# Substitutions in a nanobody against an Actinomyces response regulator

A lone tryptophan, set in a loop rich in proline and arginine, was the landmark of this site on a response regulator transcription factor from Actinomyces. Helices supplied much of the remaining surface. All structures and binding outcomes here were predicted from modeled complexes, and none was measured.

Target sequence: MTLAPRSVSAPWRRPGRPRPGSARRELDVIAAAAEGLTTEEIATRLYISTSTVKTHLHSAQDRVGARNRVHLAVLAERAGLLG

Starting nanobody: QVQLVETGGGLVQPGGSLRLSCTASGFTFSDNSMNWVRQAPGKGLEWLSGISAGTGRTYYADSVKGRFTISRDNAKNTLYLQMNSLQPDDTAVYFCAKGALLYDYDGNYILAEYYWGQGTQVTVSS

Backbone model:
Amino acid sequence: MTLAPRSVSAPWRRPGRPRPGSARRELDVIAAAAEGLTTEEIATRLYISTSTVKTHLHSAQDRVGARNRVHLAVLAERAGLLG
Amino acid sequence: QVQLVETGGGLVQPGGSLRLSCTASGFTFSDNSMNWVRQAPGKGLEWLSGISAGTGRTYYADSVKGRFTISRDNAKNTLYLQMNSLQPDDTAVYFCAKGALLYDYDGNYILAEYYWGQGTQVTVSS
């Protein structure tokens, strides 16, 4: 039997320059989705259009490789990003 | 079982180029975002670049933006990193990683729930 080394590590952070605004808004949308809010409720809560909410969720899902917004929220929660 | 095998490392002079490859197995490669990370001697892991599964959108750390190019070939289950204008500070073991690229509230990149290969050594020296 040949076993290749394989590890699942806890999230790590690379200290870097802040990306204020864009990163914060994306996380606010993900956090609201993780609370079970609808697209319309998120838009109302964050004072943005429903189109902007969808763009944030679709962009984040694509980058992260999440199957849907529930999976995206789980990944963000497990990474300690939603408080 | 997830397996990632990196190849293409070696010794190169400053200003030189290398192309790294990573062959993946044990998961549906085309459904998964892929990343490159590196570890320089005596240092922690540094995320370098990512490429999404869906749109193929690419992401780069500032330290490599403009010099490195990530790409993938889903038909071959292979991830690539083209590295140009290499400098001694690029000396490291390079790993490909299957994982989720997130941002924190400060805008820092976080690679979550990742698997990585054994790595390939890149040495940049005159």
């Amino acid at each position: 039997m040949t076993l290749a080394p394989r590890s699942v590590s806890a999230p790590w952070r690379r200290p870097g320059r802040p990306r204020p605004g864009s990163a914060r808004r994306e996380l606010d949308v993900i956090a609201a989705a993780a609370e079970g809010l609808t697209t319309e409720e998120i838009a109302t809560r964050l004072y943005i259009s429903t189109s902007t909410v969808k763009t944030h969720l679709h962009s984040a899902q694509d980058r992260v490789g999440a199957r849907n917004r529930v999976h995206l929220a789980v990944l963000a929660e497990r990474a300690g990003l939603l408080g | 079982q997830v397996q990632l095998v990196e190849t293409g490392g070696g010794l190169v002079q400053p200003g030189g180029s290398l192309r790294l490859s990573c062959t993946a197995s044990g998961f549906t490669f085309s459904d998964n975002s892929m990343n490159w990370v590196r570890q320089a001697p005596g240092k922690g892991l540094e995320w370098l670049s990512g490429i999404s599964a869906g749109t193929g959108r690419t992401y780069y750390a500032d330290s490599v933006k403009g010099r490195f190019t990530i790409s993938r070939d889903n038909a071959k289950n292979t991830l690539y990193l083209q590295m140009n204008s290499l400098q001694p500070d690029d000396t490291a073991v390079y790993f490909c990683a299957k994982g989720a690229l997130l941002y924190d509230y400060d805008g820092n990149y976080i690679l979550a729930e990742y698997y990585w290969g054994q790595g390939t050594q890149v040495t940049v020296s005159s």

That tryptophan, target W12, initially lay against the binder's framework and CDR3. CDR2 hydrogen-bonded to target D62, while CDR3 also reached across the helices. Each round was compared with the parent sequence, meaning the best design up to that point.

## Round 1: A100->V + I110->M

Modeling suggested that, upon A100->V + I110->M, the binder lost much of its affinity. In CDR3, A100 had grazed target V64 and L75, and I110 had rested on target P11, R13 and L81. The variant could not be placed reliably. Valine may have crowded the helices, or flexible methionine may have fitted the loop poorly.

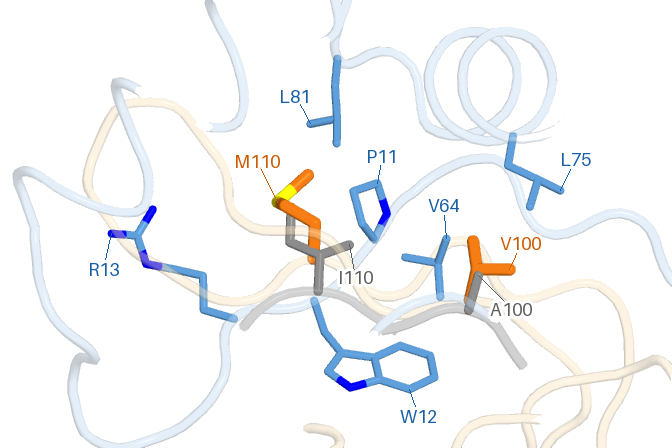
A100->V + I110->M near target R13, V64 and L75, with old side chains gray, new ones orange and target residues blue. Only one of the repeated predictions is pictured each time, with dashes for its possible hydrogen bonds; the discussion ignores those that don't recur across predictions.

## Round 2: D106->Q + Y109->L

Carrying D106->Q + Y109->L, the binder was expected to attach less firmly. Both CDR3 residues had only brushed the target's arginine-rich loop, and the variant had no dependable binding geometry. Losing a negative charge near arginines might have mattered, but so might losing the aromatic ring.

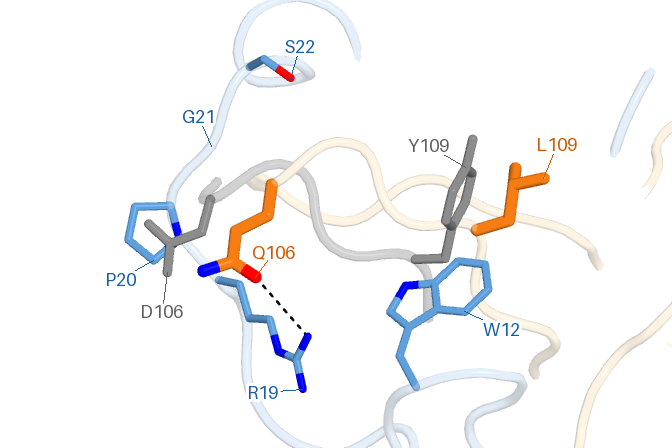
D106->Q + Y109->L near target W12 and R19.

## Round 3: S33->L + G54->Y

For S33->L + G54->Y, the affinity prediction was a steep decline from the parent sequence. S33 in CDR1 had hydrogen-bonded to the backbone of target R63, and the backbone of G54 in CDR2 to target D62. No convincing complex emerged, suggesting that at least one of these close approaches could not accommodate bulk.

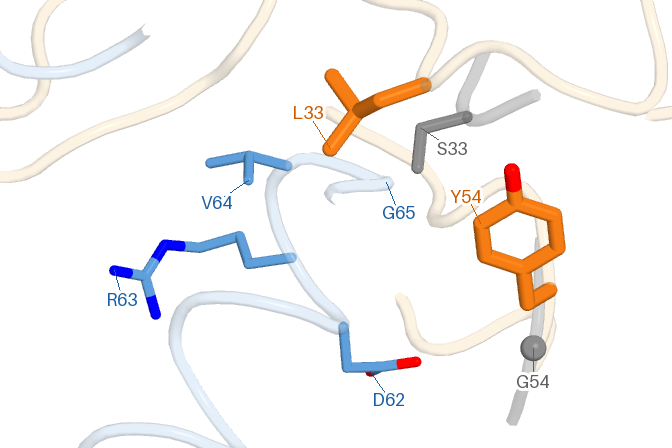
S33->L + G54->Y beside target D62 and R63.

## Round 4: L102->F

Upon L102->F, the modeled binder gained affinity. This CDR3 leucine had contacted target V64 and L81; phenylalanine kept both and reached L72, L75 and A76, probably filling the hydrophobic pocket more completely. Binder Y109 and L111 gained backbone hydrogen bonds to target A10 and V8, although binder E113 lost its salt bridge to target R78. The variant became the parent sequence.

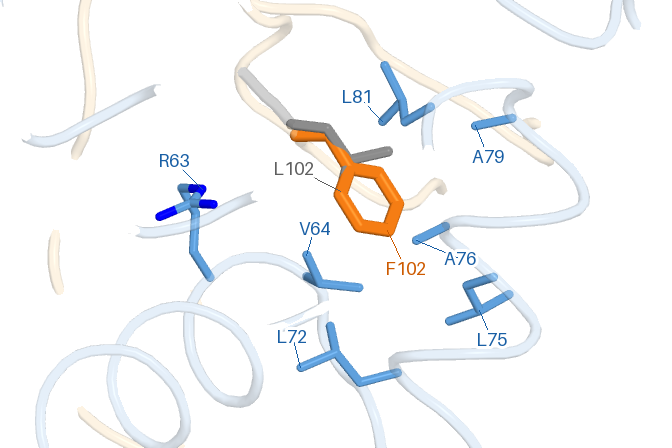
L102->F among target V64, L72, L75, A76 and L81.

## Round 5: L101->W + A112->S

With L101->W + A112->S, the binder was predicted to hold far less firmly. Both CDR3 positions kept their target partners, R63 and A79 respectively. However, the binder shifted, separating its Y103 from target R63 and breaking its Y109 backbone bond to target A10. The large indole may have forced that movement, although the serine could also have contributed.

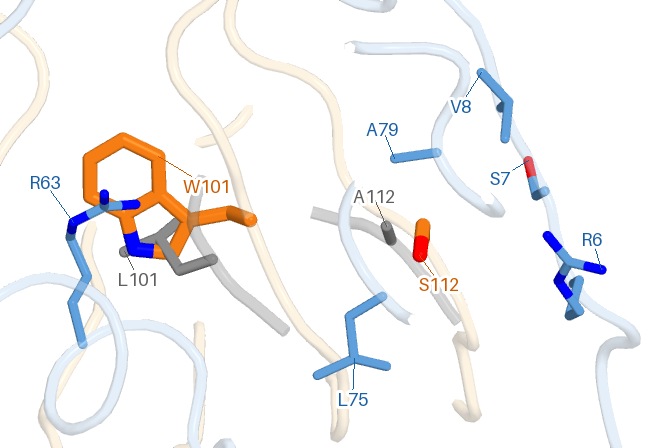
L101->W + A112->S with target R63 and A79.

## Round 6: L101->I

The forecast for L101->I was a large drop in affinity. Leucine had lain against target R63 while its backbone hydrogen-bonded to that residue; with isoleucine, the binder found no reliable placement. The two are equal in size, so shape was the likely issue: isoleucine branches next to the backbone and may have disturbed this stretch of CDR3.

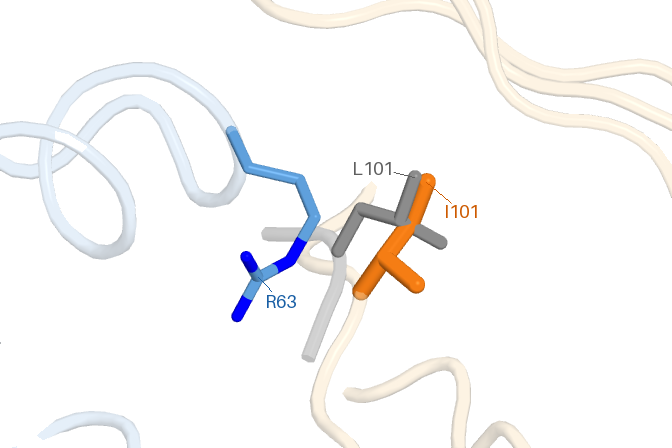
L101->I beside target R63.

## Round 7: T55->S

Modeling indicated that, after T55->S, the binder retained about the same affinity. In CDR2, serine preserved both the backbone and side-chain hydrogen bonds to target D62, giving up only threonine's packing against it. The methyl group therefore seemed dispensable. The parent sequence kept T55.

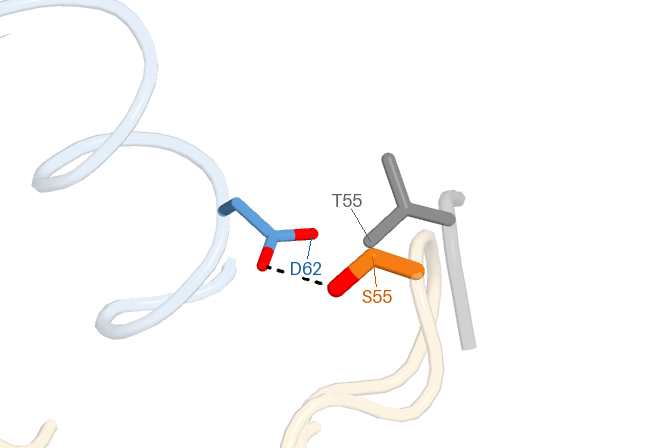
T55->S beside target D62.

## Round 8: A112->E

Bearing A112->E, the binder was expected to attach much more weakly. Either side chain at this CDR3 position touched target A79. Elsewhere, binder Y114 lost target R6 and binder I110 gained target L81. These modest changes did not explain the decline, though holding a carboxylate against a nonpolar surface may have been costly.

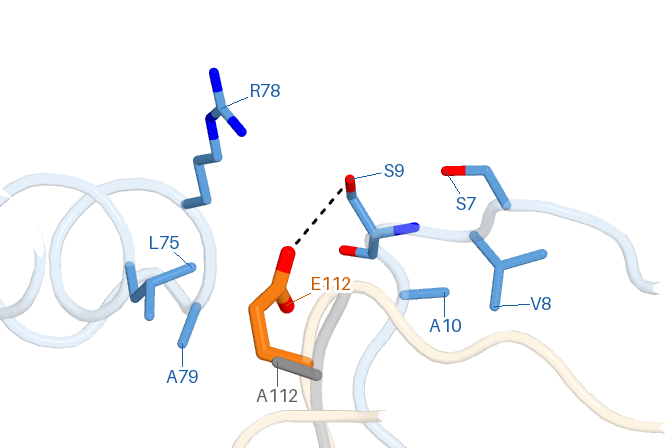
A112->E near target L75, R78 and A79.

## Round 9: F102->V

For F102->V, computed affinity fell far below that of the parent sequence. The ring had spanned the target pocket from V64 to L81, and the valine variant yielded no trustworthy complex. Phenylalanine thus outranked both leucine and valine, suggesting that this position needed reach as well as hydrophobicity.

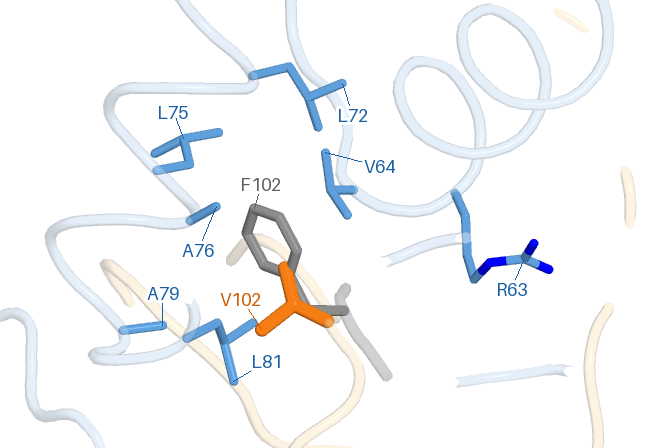
F102->V among target V64, L72, L75 and L81.

## Round 10: T55->N

The models suggested that T55->N cost the binder affinity. Asparagine still hydrogen-bonded to target D62, but the backbone bond and packing there disappeared, as did the bond from binder Y109 to target A10. Since serine had shed the packing harmlessly, the lost backbone bonding was the likelier cause.

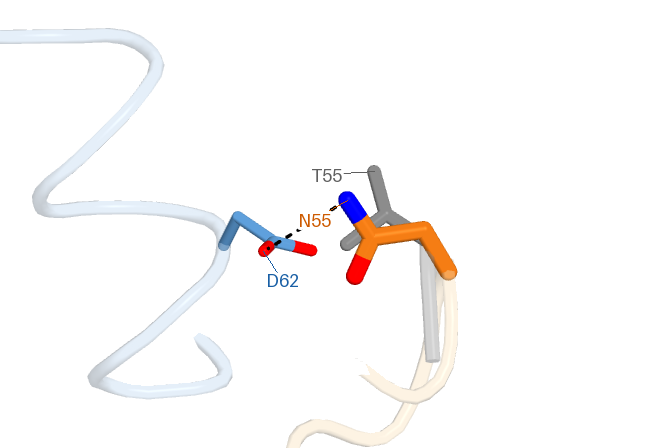
T55->N beside target D62.

## Round 11: T55->S + Y103->F

Carrying T55->S + Y103->F, the binder was predicted to attach about as firmly as before. Serine again kept the hydrogen bonds to target D62. In CDR3, F103 stayed against target A23 and R63 but left E26, so the tyrosine hydroxyl appeared to add little. The pair was not adopted.

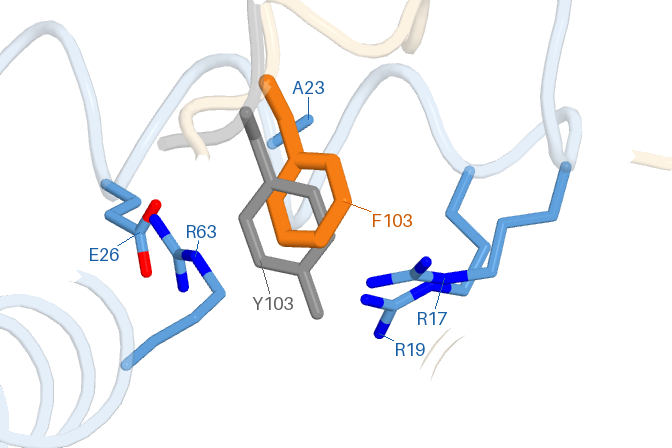
Y103->F near target A23, E26 and R63.

## Round 12: Y109->F + Y114->I

The affinity estimate for Y109->F + Y114->I showed no real departure from the parent sequence, which stayed in place. In CDR3, position 109 lost its backbone bond to target A10 and only skimmed W12 and R14. Binder Y114 had lain along target P5 through V8, whereas I114 met V8 and W12. Binder W116 also reached V8, so gains and losses may have balanced.

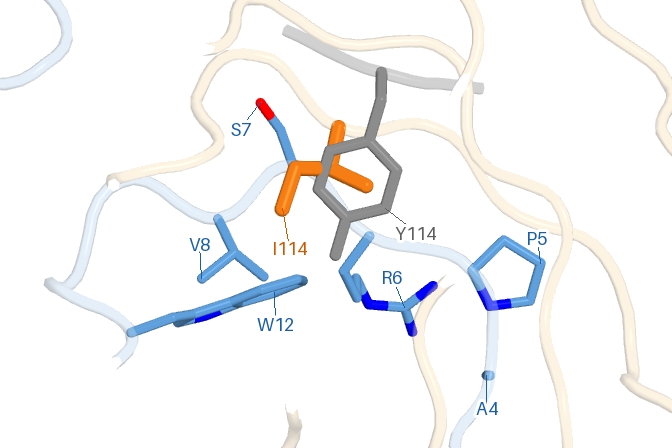
Y114->I near target P5 through V8 and W12.

## Round 13: Y103->F + Y114->A

Modeling suggested that, upon Y103->F + Y114->A, the binder gained affinity. F103 packed only against target R63, while A114 exchanged side-chain packing for a backbone hydrogen bond with target R6. Binder E113 regained its salt bridge to target R78, and binder W116 met target V8, although binder A112 left target A79.

Y103->F had looked neutral in round 11, hinting that alanine let the target's loop settle differently, but Y114->A was never tested alone. Both substitutions entered the parent sequence.

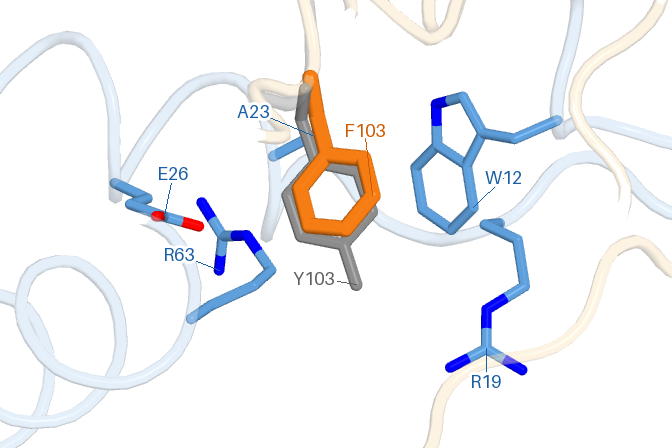
Y103->F with target A23, E26 and R63.

## Round 14: D104->L

With D104->L, the binder was expected to hold with roughly equal firmness. Aspartate and leucine alike made only glancing contact with target A23, L27 and L81. Such loose engagement probably explained why this CDR3 position tolerated very different chemistry. D104 was retained.

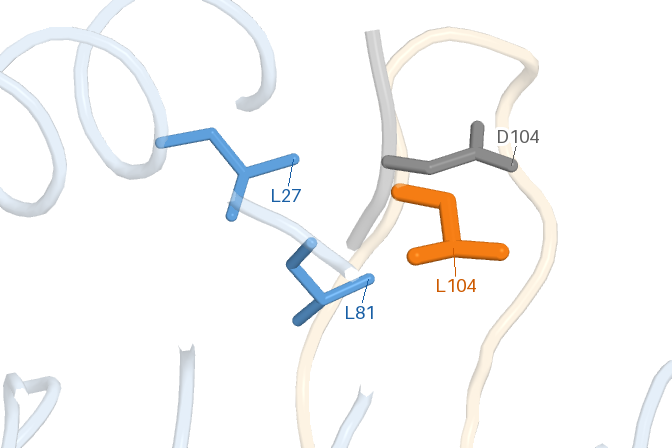
D104->L near target L27 and L81.

## Round 15: Y105->F

For Y105->F, the prediction was a sharp decline in affinity. The CDR3 ring still rested on target R24 and L27, but the hydrogen bond to target D28 vanished, along with a backbone bond to R24. Unlike the hydroxyl at binder position 103, this one appeared to be an anchor.

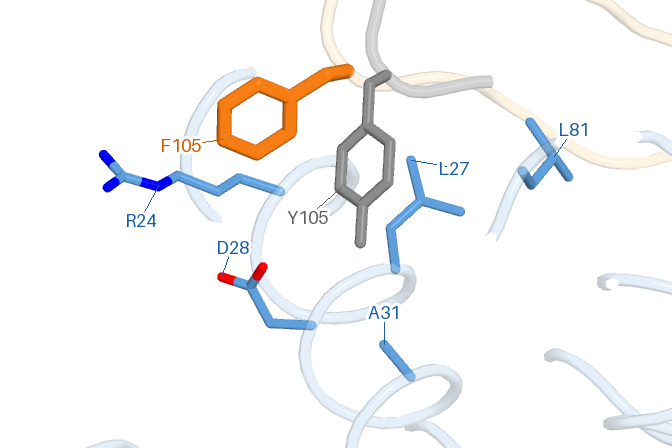
Y105->F beside target R24, L27 and D28.

## Round 16: G107->T

After G107->T, the modeled binder lost a great deal of affinity. Glycine had scarcely touched target W12, and threonine found no stable partner. Nearby, binder Y105 lost its packing against target L27 and its hydrogen bond to D28. Glycine permits backbone angles that threonine resists, so it may have allowed the CDR3 bend that positioned Y105.

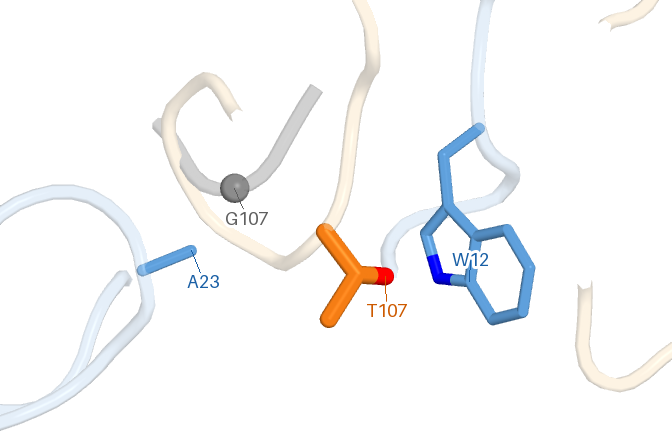
G107->T near target W12 and A23, with the old binder superimposed on the new pose.

## Round 17: Y109->P

Carrying Y109->P, the binder was predicted to attach more firmly, and the substitution was kept. Tyrosine had contacted target A10 and W12 and made a backbone bond to A10, whereas proline merely grazed W12. The contacts did not account for the gain. Proline restricts its own backbone and may have steadied CDR3 in a suitable shape.

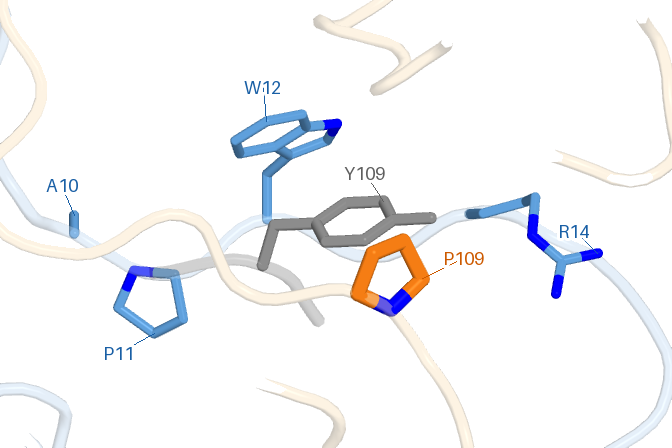
Y109->P near target A10 and W12.

## What this target wanted from a binder

The best design combined L102->F + Y103->F + Y109->P + Y114->A. Its predicted binding was far better than that of the starting nanobody, and its interface was modeled with confidence.

Final nanobody: QVQLVETGGGLVQPGGSLRLSCTASGFTFSDNSMNWVRQAPGKGLEWLSGISAGTGRTYYADSVKGRFTISRDNAKNTLYLQMNSLQPDDTAVYFCAKGALFFDYDGNPILAEAYWGQGTQVTVSS

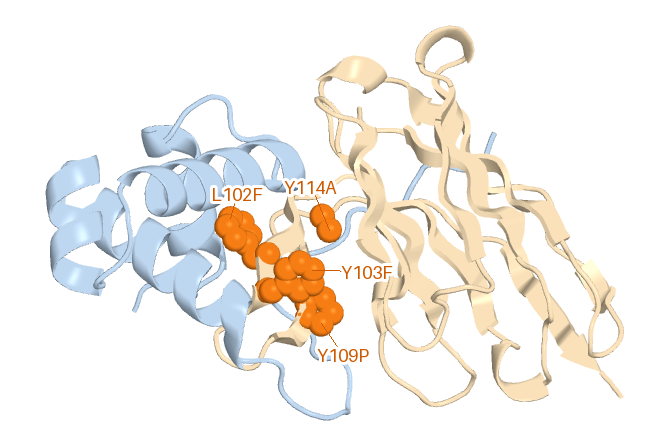
The whole final complex, with the target pale blue, the binder pale orange and side chains that differ from the start as orange spheres.

The predictions favored a large aromatic side chain at binder position 102, in the pocket of target V64, L72, L75, A76 and L81, and a tyrosine at 105 to reach target D28. Against target R63, they preferred leucine at 101 and accepted either phenylalanine or tyrosine at 103. Target D62 was best served by a small hydroxyl-bearing residue at 55. Target W12 ended among binder V37, L45, W47 and L111, a hydrophobic cradle that was never varied.

The models also favored glycine at binder position 107, proline at 109 and, alongside F103, alanine at 114. The substitutions to avoid were beta-branched residues at 101, 102 or 107, asparagine at 55, glutamate at 112 and removal of the hydroxyl at 105. Added bulk at 33, 54, 100 or 101 was also suspect, although that evidence came only from paired substitutions.